Designing a small helical binder for a DUF3630 protein

How can a binder cover an oily patch that is ringed with negative charge? This site on a DUF3630 domain-containing protein from Gammaproteobacteria mixes aromatic and aliphatic side chains with acidic ones, which are costly to shield from water without a polar partner. The structures and outcomes here all come from computation, and none has been checked by experiment.

Target sequence: MSTNSYSFKINSTVAKAHKQLNIESINPNIDWDSFLSFSQWLIDIIDGHFISHDLGADLHRVSFEFEETRLVLTFEENSDSVWIELDNNADIDVLTFICQLLKSYE

Starting binder, 66 residues: MSIMDDLFKRIREIAEALRRGEREEARRRALRLREEIERARRTAKDFRRMEYLEFLFDRVWEEAFA

Structure prediction before any mutation:
């Protein structure tokens, strides 16, 4: 909550070719169980709106909205990978903006 | 329609003009819209939304005047 904060690095080849924003070097380390708390914190700092979360076999997905655009923040358990992607064929501009914004918090 | 909604709409209209190859029209619209955005910035209460709007405007501006 308000006492929790994280540091991270953005691996941004988000640019047009990849359509996803990788979040690396998250400290303190997160895992399957703590990913939800990290997600809620991250969504809050960008002024996004949390929608839901979904637990799959190897993927923990958190759906959120920013400026009327749906996005998904995903944790993959086997690799401990974390990324944000657009939920559908939405305009990449929102993801590009979020990349720029999160880099300012690095 | 709110002032912010109108500004977003006008940005989309510039982007559409650029997609149609109507670069001179896009430039004229961008010049007029810049003045309105500057005025809106002075009274903006939703700073994140204004920040996103300016990000989008900067992208169409760069394309129109590149």
């Amino acid at each position: 909550m308000s006492t929790n904060s994280y540091s991270f690095k953005i691996n941004s080849t988000v640019a047009k070719a990849h359509k996803q924003l990788n979040i690396e070097s998250i400290n303190p380390n997160i895992d399957w169980d703590s990913f939800l708390s990290f997600s809620q914190w991250l969504i809050d700092i960008i002024d996004g709106h949390f929608i839901s979360h979904d637990l799959g076999a190897d993927l923990h997905r958190v759906s959120f909205e920013f400026e009327e655009t749906r996005l998904v923040l995903t944790f993959e358990e086997n690799s401990d990978s974390v990324w944000i992607e657009l939920d559908n064929n939405a305009d990449i501009d929102v993801l590009t903006f979020i990349c720029q914004l999160l880099k300012s918090y690095e | 329609m709110s002032i912010m909604d109108d500004l977003f709409k006008r940005i989309r209209e510039i982007a559409e003009a650029l997609r149609r190859g109507e670069r001179e029209e896009a430039r004229r619209r961008a010049l007029r819209l810049r003045e309105e955005i500057e005025r809106a910035r002075r009274t903006a209460k939703d700073f994140r939304r204004m920040e996103y709007l300016e990000f989008l405007f900067d992208r169409v501006w760069e394309e129109a005047f590149a």

The binder's third helix lies across the target's Phe66, Val94, Phe97 and Leu101, bordered by Asp47, Glu67, Glu68, Asp91 and Asp93. Every change is made to the binder, and each variant is compared with the baseline, the best design up to that point.

1. Alanine 15, in helix 1, has no steady target contact, while glutamate 51, in helix 3, rests on the target's Phe97. Does changing them to arginine and glutamine, respectively, give tighter predicted binding? Yes. Arg15 forms salt bridges with the target's Asp91 and Asp93, and Gln51 stays on Phe97. Both changes make the binder less negative, which plausibly suits an acidic site, though their shares are unknown. This variant becomes the baseline.

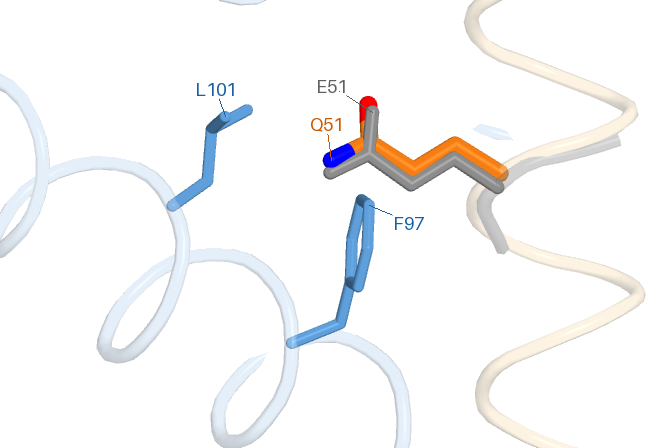
Glutamate 51 to glutamine near the target's Phe97 and Leu101, with old side chains gray, new ones orange and target residues blue throughout the close-ups. Dashes in these pictures mark polar contacts in a single prediction; the text goes by what most predictions agree on, which may be fewer bonds.

2. In helix 3, Arg48 hydrogen-bonds to the backbone of the target's Ile45 and Ile46, pairs with Asp47 and lies against Phe66, Phe97 and Leu101. The binder's Tyr52 touches Phe66, Glu67, Val94 and Phe97. Is changing both arginine 48 and tyrosine 52 to tryptophan neutral? No, it is predicted to be highly detrimental. No reliable bound arrangement emerges, so explanations are tentative: the large rings may not fit, and tryptophan lacks arginine's charge.

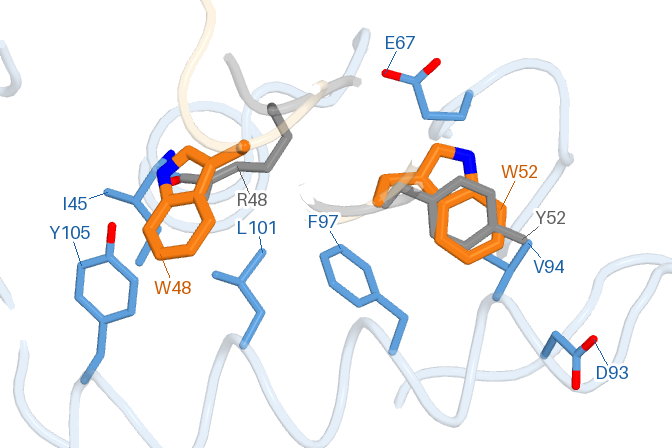
Arginine 48 and tyrosine 52 to tryptophan, with target residues including Ile45, Glu67, Val94 and Phe97.

3. Asp46, in the loop before helix 3, makes no steady target contact. Would you expect aspartate 46 to arginine to help engagement? No, it is predicted to hinder it. Arg46 finds no partner, and the binder's Arg48 loses its salt bridge with the target's Asp47. Aspartate often stabilizes the start of a helix, and may do so here.

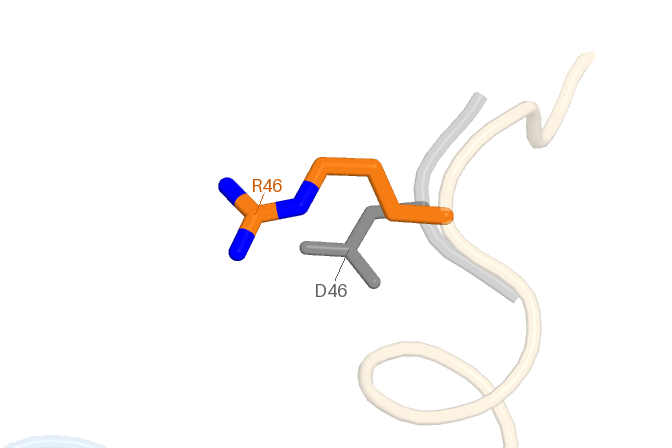
Aspartate 46 to arginine, with no target residue near enough to draw.

4. Phe8, in helix 1, only grazes the target's Glu67. What consequence does phenylalanine 8 to alanine have? Essentially none for predicted binding. Ala8 has no steady contact, suggesting that the ring contributes little. The baseline stays.

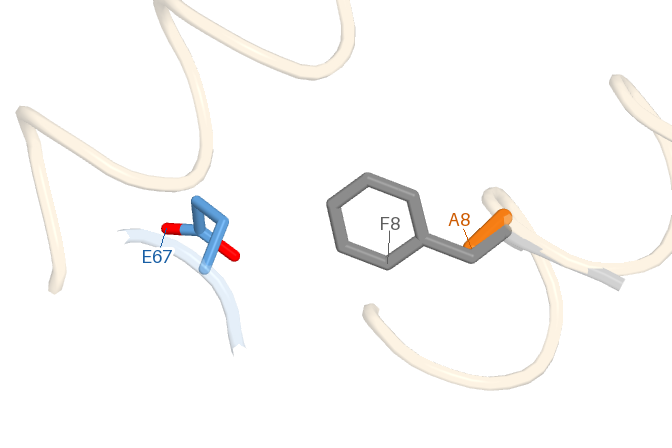
Phenylalanine 8 to alanine beside the target's Glu67.

5. Arg34, in helix 2, has no lasting contact with the target. Is binding impaired by arginine 34 to methionine? Not at all; it is predicted to improve, and the change is kept. Met34 makes no contact either, but the binder's Met4 now rests on the target's Glu68, with a backbone hydrogen bond, and Phe8 meets Asp91. Arg48 lets go of Phe97, and Leu56 of Asp93. The benefit appears indirect, perhaps through how the helices settle together.

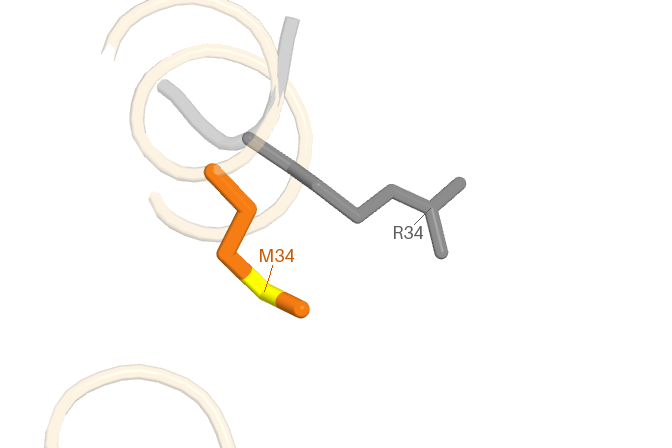
Arginine 34 to methionine, with the old binder laid onto the new pose and no target residue in range.

6. At the binder's tip, Ser2 hydrogen-bonds to the target's Glu68, which Ile3 just brushes. With serine 2 to aspartate and isoleucine 3 to leucine, is predicted binding tighter? No, it is less tight. Leu3 keeps the faint touch, but Asp2 places a negative charge beside Glu68. Trading a hydrogen bond for repulsion is the likely cost, although neither change is tested alone.

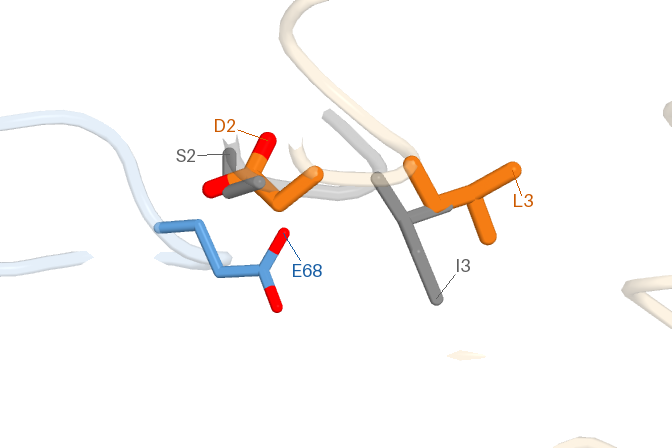
Serine 2 to aspartate and isoleucine 3 to leucine near the target's Glu68.

7. In the present baseline, the binder's Asp46 sits near the like charge of the target's Glu67. Is aspartate 46 to arginine neutral in this setting? No, the computed loss is large. Arg46 merely skims the target's Asp47. Leu56 regains Asp93, but Met4 leaves Glu68 and Phe8 leaves Asp91. Any relief from repulsion seems outweighed by a structural role for the aspartate.

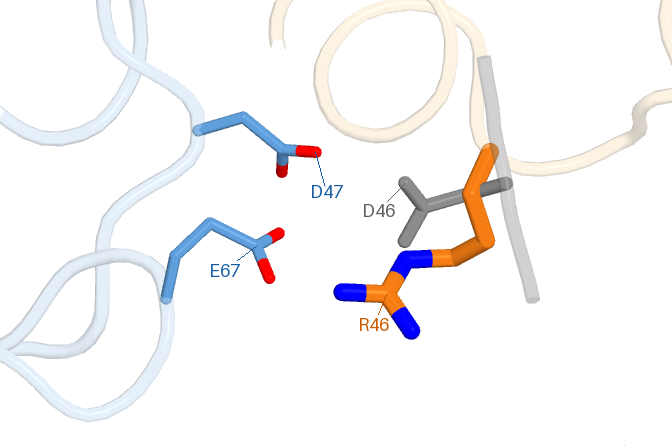
Aspartate 46 to arginine near the target's Asp47 and Glu67.

8. Glu16, in helix 1, has no steady partner on the target. Should glutamate 16 to arginine help the binder engage? No, modelled binding weakens. Arg16 reaches nothing, while the binder's Glu63 comes close to the target's Asp93. That repulsion may contribute, and extra positive charge alone appears insufficient.

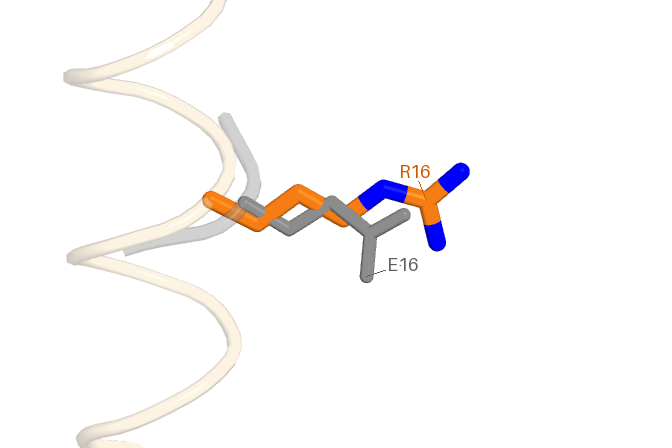
Glutamate 16 to arginine, too far from the target for any of its residues to be drawn.

9. Arg15 pairs with the target's Asp91 and Asp93, and Gln51 lies on Phe97. What follows from restoring the originals, arginine 15 to alanine and glutamine 51 to glutamate? Predicted binding becomes much weaker. The salt bridges vanish, while Glu51 still touches Phe97. The binder's Met4 and Phe8 lose their contacts, though Arg48 regains Phe97 and Leu56 regains Asp93. This supports the first variant's pair of changes without separating them.

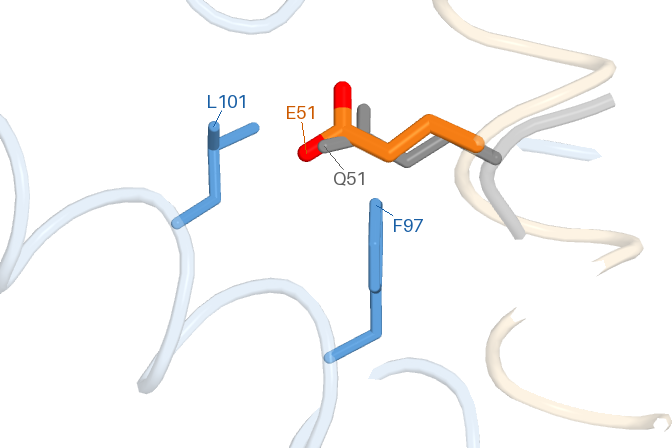
Glutamine 51 to glutamate beside the target's Phe97 and Leu101.

10. Arg49, in helix 3, forms salt bridges with the target's Glu67 and Glu68. Is binding impaired by arginine 49 to asparagine? Yes, according to the prediction. Asn49 still touches and hydrogen-bonds to Glu67, but the salt bridges are gone, as is Met4's backbone hydrogen bond with Glu68. A short, neutral amide probably cannot match arginine's reach and charge.

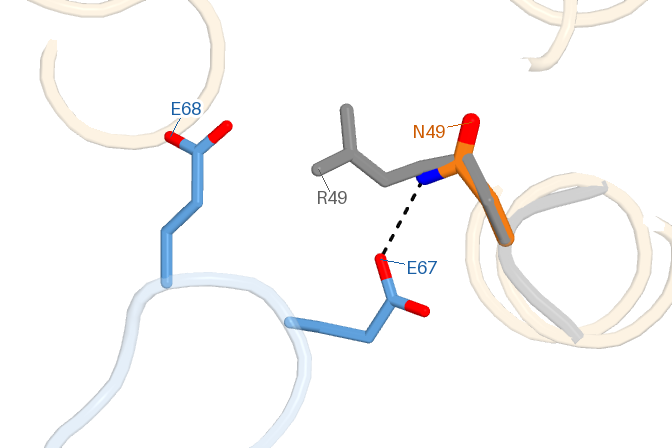
Arginine 49 to asparagine near the target's Glu67 and Glu68.

11. Arg15 bridges the target's Asp91 and Asp93, while Tyr52 nestles among Phe66, Glu67, Val94 and Phe97. Do arginine 15 to alanine and tyrosine 52 to phenylalanine tighten binding? No, it is predicted to be about as tight, so the baseline stays. Ala15 makes no contact, Phe52 keeps all but Phe66, and the binder's Phe8 gains Val94. Unless these effects offset one another, Arg15 and the tyrosine hydroxyl are dispensable, which points tentatively to position 51 in variants 1 and 9.

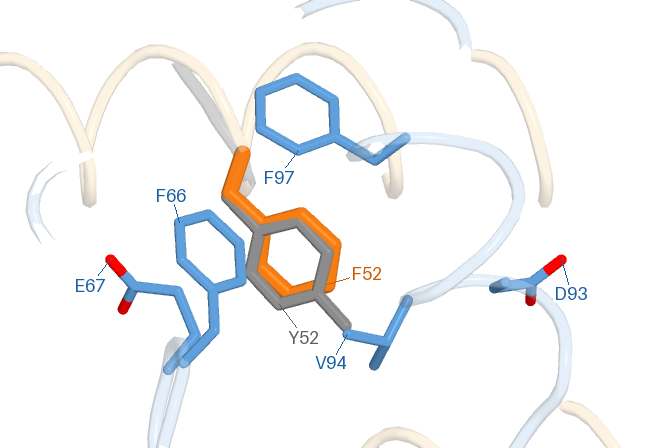
Tyrosine 52 to phenylalanine among the target's Phe66, Glu67, Asp93, Val94 and Phe97.

12. Met4, in helix 1, leans on the target's Glu68, while Arg48 holds Asp47 and the backbone of Ile45 and Ile46. Are methionine 4 to leucine and arginine 48 to histidine neutral together? No, they are computed to be very detrimental. Leu4 has no steady contact. His48 touches Ile46 and Leu101 and hydrogen-bonds to Asp47, but loses the salt bridge, the backbone bonds and Phe66. Histidine is probably too short and too weakly charged, though Leu4 may share the cost.

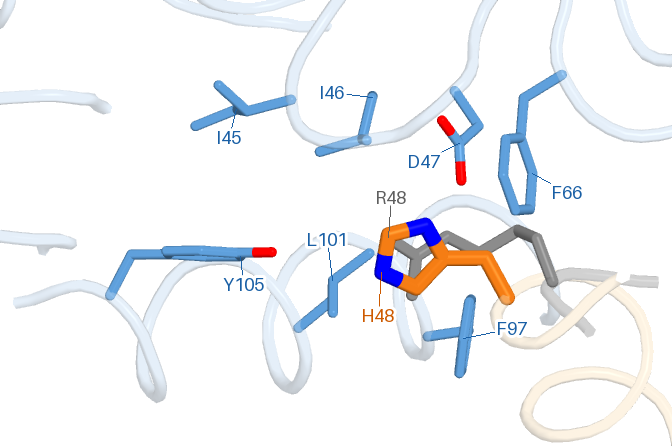
Arginine 48 to histidine, with target residues including Ile45, Ile46, Asp47, Phe66 and Leu101.

13. Arg48 grips the target's backbone and Asp47, and Gln51 touches Phe97. Would you expect arginine 48 to lysine with glutamine 51 to phenylalanine to help? No, they should greatly hinder engagement, and the model finds no trustworthy placement. Lysine keeps the charge but lacks arginine's flat, multiply hydrogen-bonding tip, and Phe51 may crowd Phe97. Both explanations remain guesses.

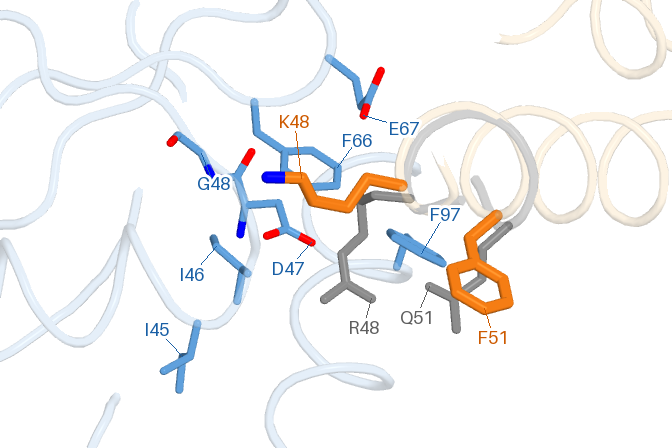
Arginine 48 to lysine and glutamine 51 to phenylalanine, laid onto the earlier design's pose near the target's Ile45, Ile46, Asp47 and Phe97.

14. In helix 1, Ile3 and Ile11 lightly brush the target's Glu68 and Asp91, respectively. What do isoleucine 3 to asparagine and isoleucine 11 to alanine do to binding? It becomes far weaker in the model. Neither new residue makes steady contact. The binder's Arg12 replaces Arg15 at Asp91, and Phe8 gains Asp93. These shifts hardly explain the loss; the isoleucines may support the binder's own fold.

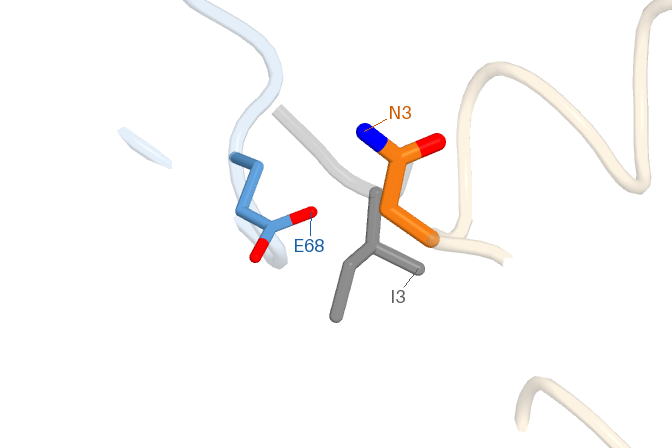
Isoleucine 3 to asparagine near the target's Glu68.

15. Phe8 rests on the target's Asp91, while Phe55, in helix 3, covers Asp93, Thr96, Phe97 and Gln100. Is binding impaired by phenylalanine 8 to arginine with phenylalanine 55 to valine? Yes, severely, the prediction says. Arg8 pairs with Asp91 and hydrogen-bonds to Thr69 and the backbone of Glu67 and Glu68. Val55, however, touches only Phe97, and Tyr52 loses Phe66. The new polar bonds probably cannot repay the lost aromatic packing, though Arg8 may carry its own cost.

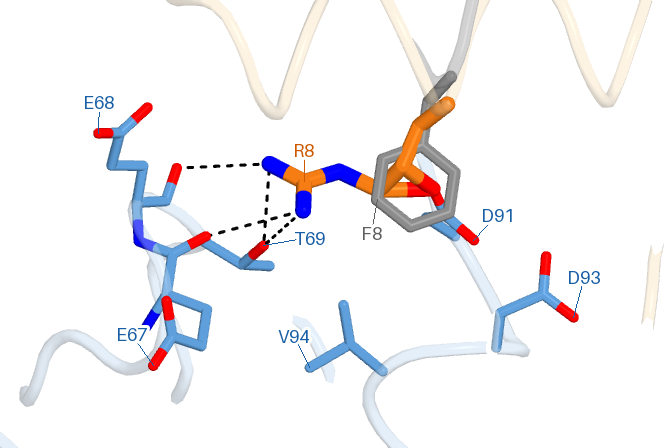
Phenylalanine 8 to arginine, with target residues including Glu67, Glu68, Thr69 and Asp91.

16. Phe8 lies against the target's Asp91, and Arg20, also in helix 1, has no steady contact. Does changing both phenylalanine 8 and arginine 20 to alanine give tighter predicted binding? Yes, and both changes are carried forward. Ala8 scarcely touches Asp91, and Ala20 stays clear of the target. The binder's Met4 gains Glu67 and Leu56 regains Asp93, while Arg15 releases Asp91. Helix 1 may seat better, but Ala8 alone was neutral on an earlier baseline, so credit is uncertain.

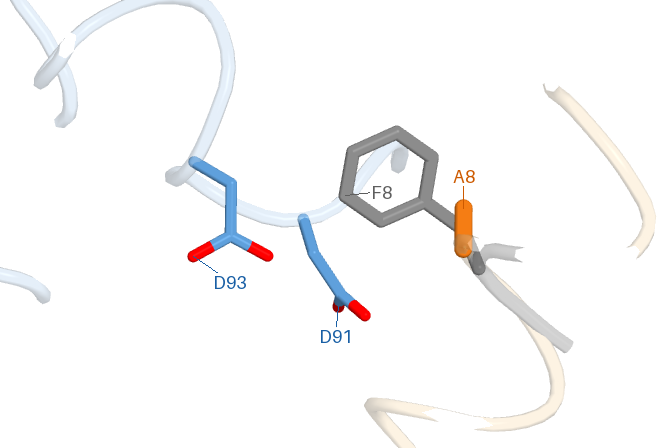
Phenylalanine 8 to alanine near the target's Asp91 and Asp93.

17. Ser2 hydrogen-bonds to the target's Glu68, and Tyr52 now adds a hydrogen bond to the Val94 backbone to its usual packing. Are serine 2 to threonine and tyrosine 52 to leucine neutral? No, predicted binding suffers greatly, and the binder sits differently. Thr2 makes no steady contact, and Leu52 loses Phe66 and the hydrogen bond. Since Phe52 also lacked these and was tolerated, the missing ring or the change at position 2 is a likelier cause.

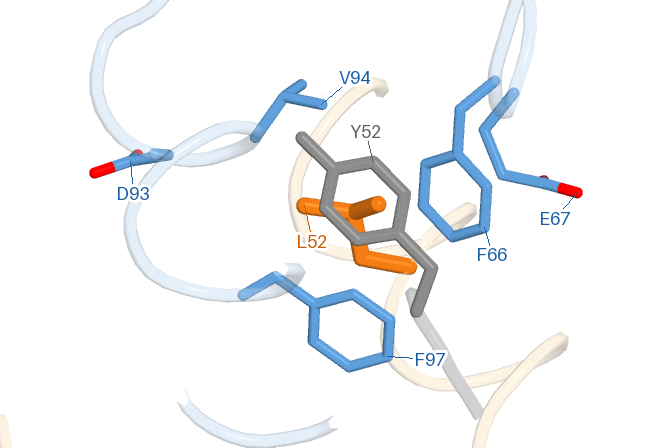
Tyrosine 52 to leucine among the target's Phe66, Glu67, Asp93, Val94 and Phe97.

18. Arg12, in helix 1, has no steady target contact, whereas Arg49 pairs with Glu67 and Glu68. Should arginine 12 to tyrosine and arginine 49 to lysine help engagement? No, they are expected to hinder it badly. Tyr12 finds no partner, Lys49 touches Glu67 without a salt bridge, and the binder's Met4 loses Glu67. Arginine's shape may matter as well as its charge, though Tyr12 could also contribute.

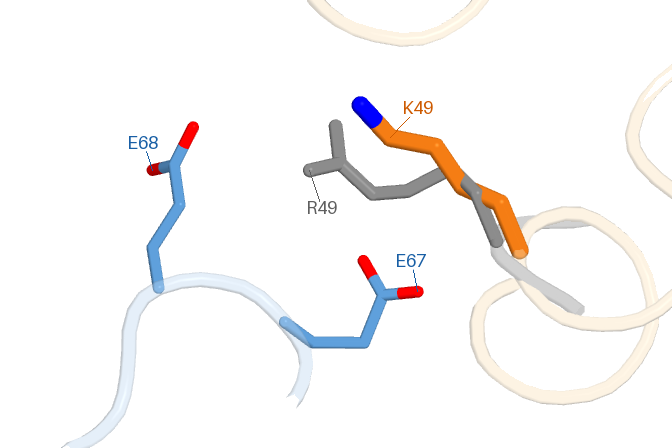
Arginine 49 to lysine beside the target's Glu67 and Glu68.

19. Ile3 glances off the target's Glu68, and Glu38, in helix 2, makes no steady contact. What consequence do isoleucine 3 to valine and glutamate 38 to arginine have? Computed binding becomes much weaker. Neither new residue holds the target, and the binder's Ser2 and Met4 detach, although Arg15 regains Asp91 and Arg59 presses on Asp93. Either change might dislodge the tip of helix 1.

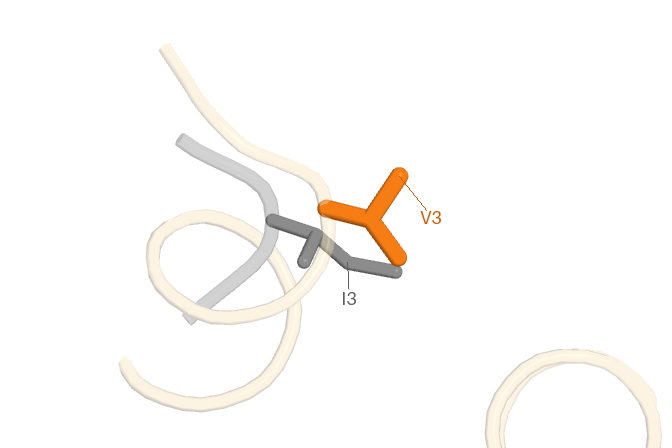
Isoleucine 3 to valine, with the old binder laid onto the new pose and no target residue close enough to show.

The best design overall is variant 16, predicted to bind far better than the start, with a confidently modelled interface. It carries phenylalanine 8 to alanine, alanine 15 to arginine, arginine 20 to alanine, arginine 34 to methionine and glutamate 51 to glutamine.

Final binder: MSIMDDLAKRIREIREALRAGEREEARRRALRLMEEIERARRTAKDFRRMQYLEFLFDRVWEEAFA

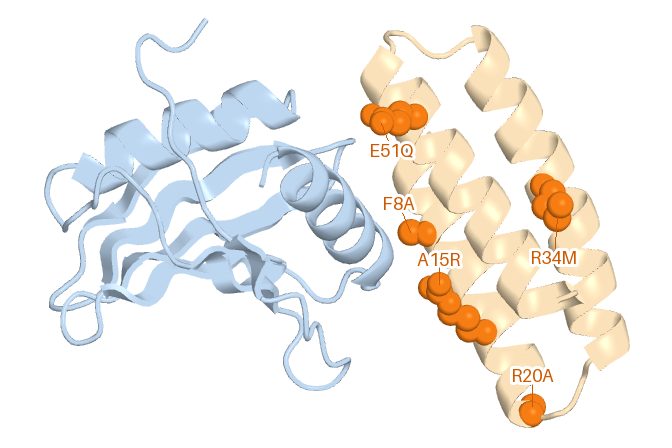
The final complex, with the target pale blue, the binder pale orange and side chains that differ from the start as orange spheres.

What does this target want from a binder? The predictions favor an interface carried by helix 3. Arginine at 48 engages the target's Asp47 and neighboring backbone, and arginine at 49 meets Glu67 and Glu68. Tyrosine, or perhaps phenylalanine, at 52 and phenylalanine at 55 cover the patch around Phe97, with neutral glutamine beside them at 51. Leu56 and Arg59 meet Asp93 but are never varied. Helix 1 adds Ser2 and Met4 at Glu68, needs no ring at 8, and offers a possibly dispensable salt bridge from Arg15.

The predictions disfavor replacing Arg48 or Arg49, even with lysine, swapping the rings at 52 and 55 for aliphatic side chains, and placing an acid beside the target's Glu68, though most of this evidence comes from paired changes. They also favor keeping the binder's Asp46 and its isoleucines at 3 and 11, and avoiding added arginines that have no partner within reach.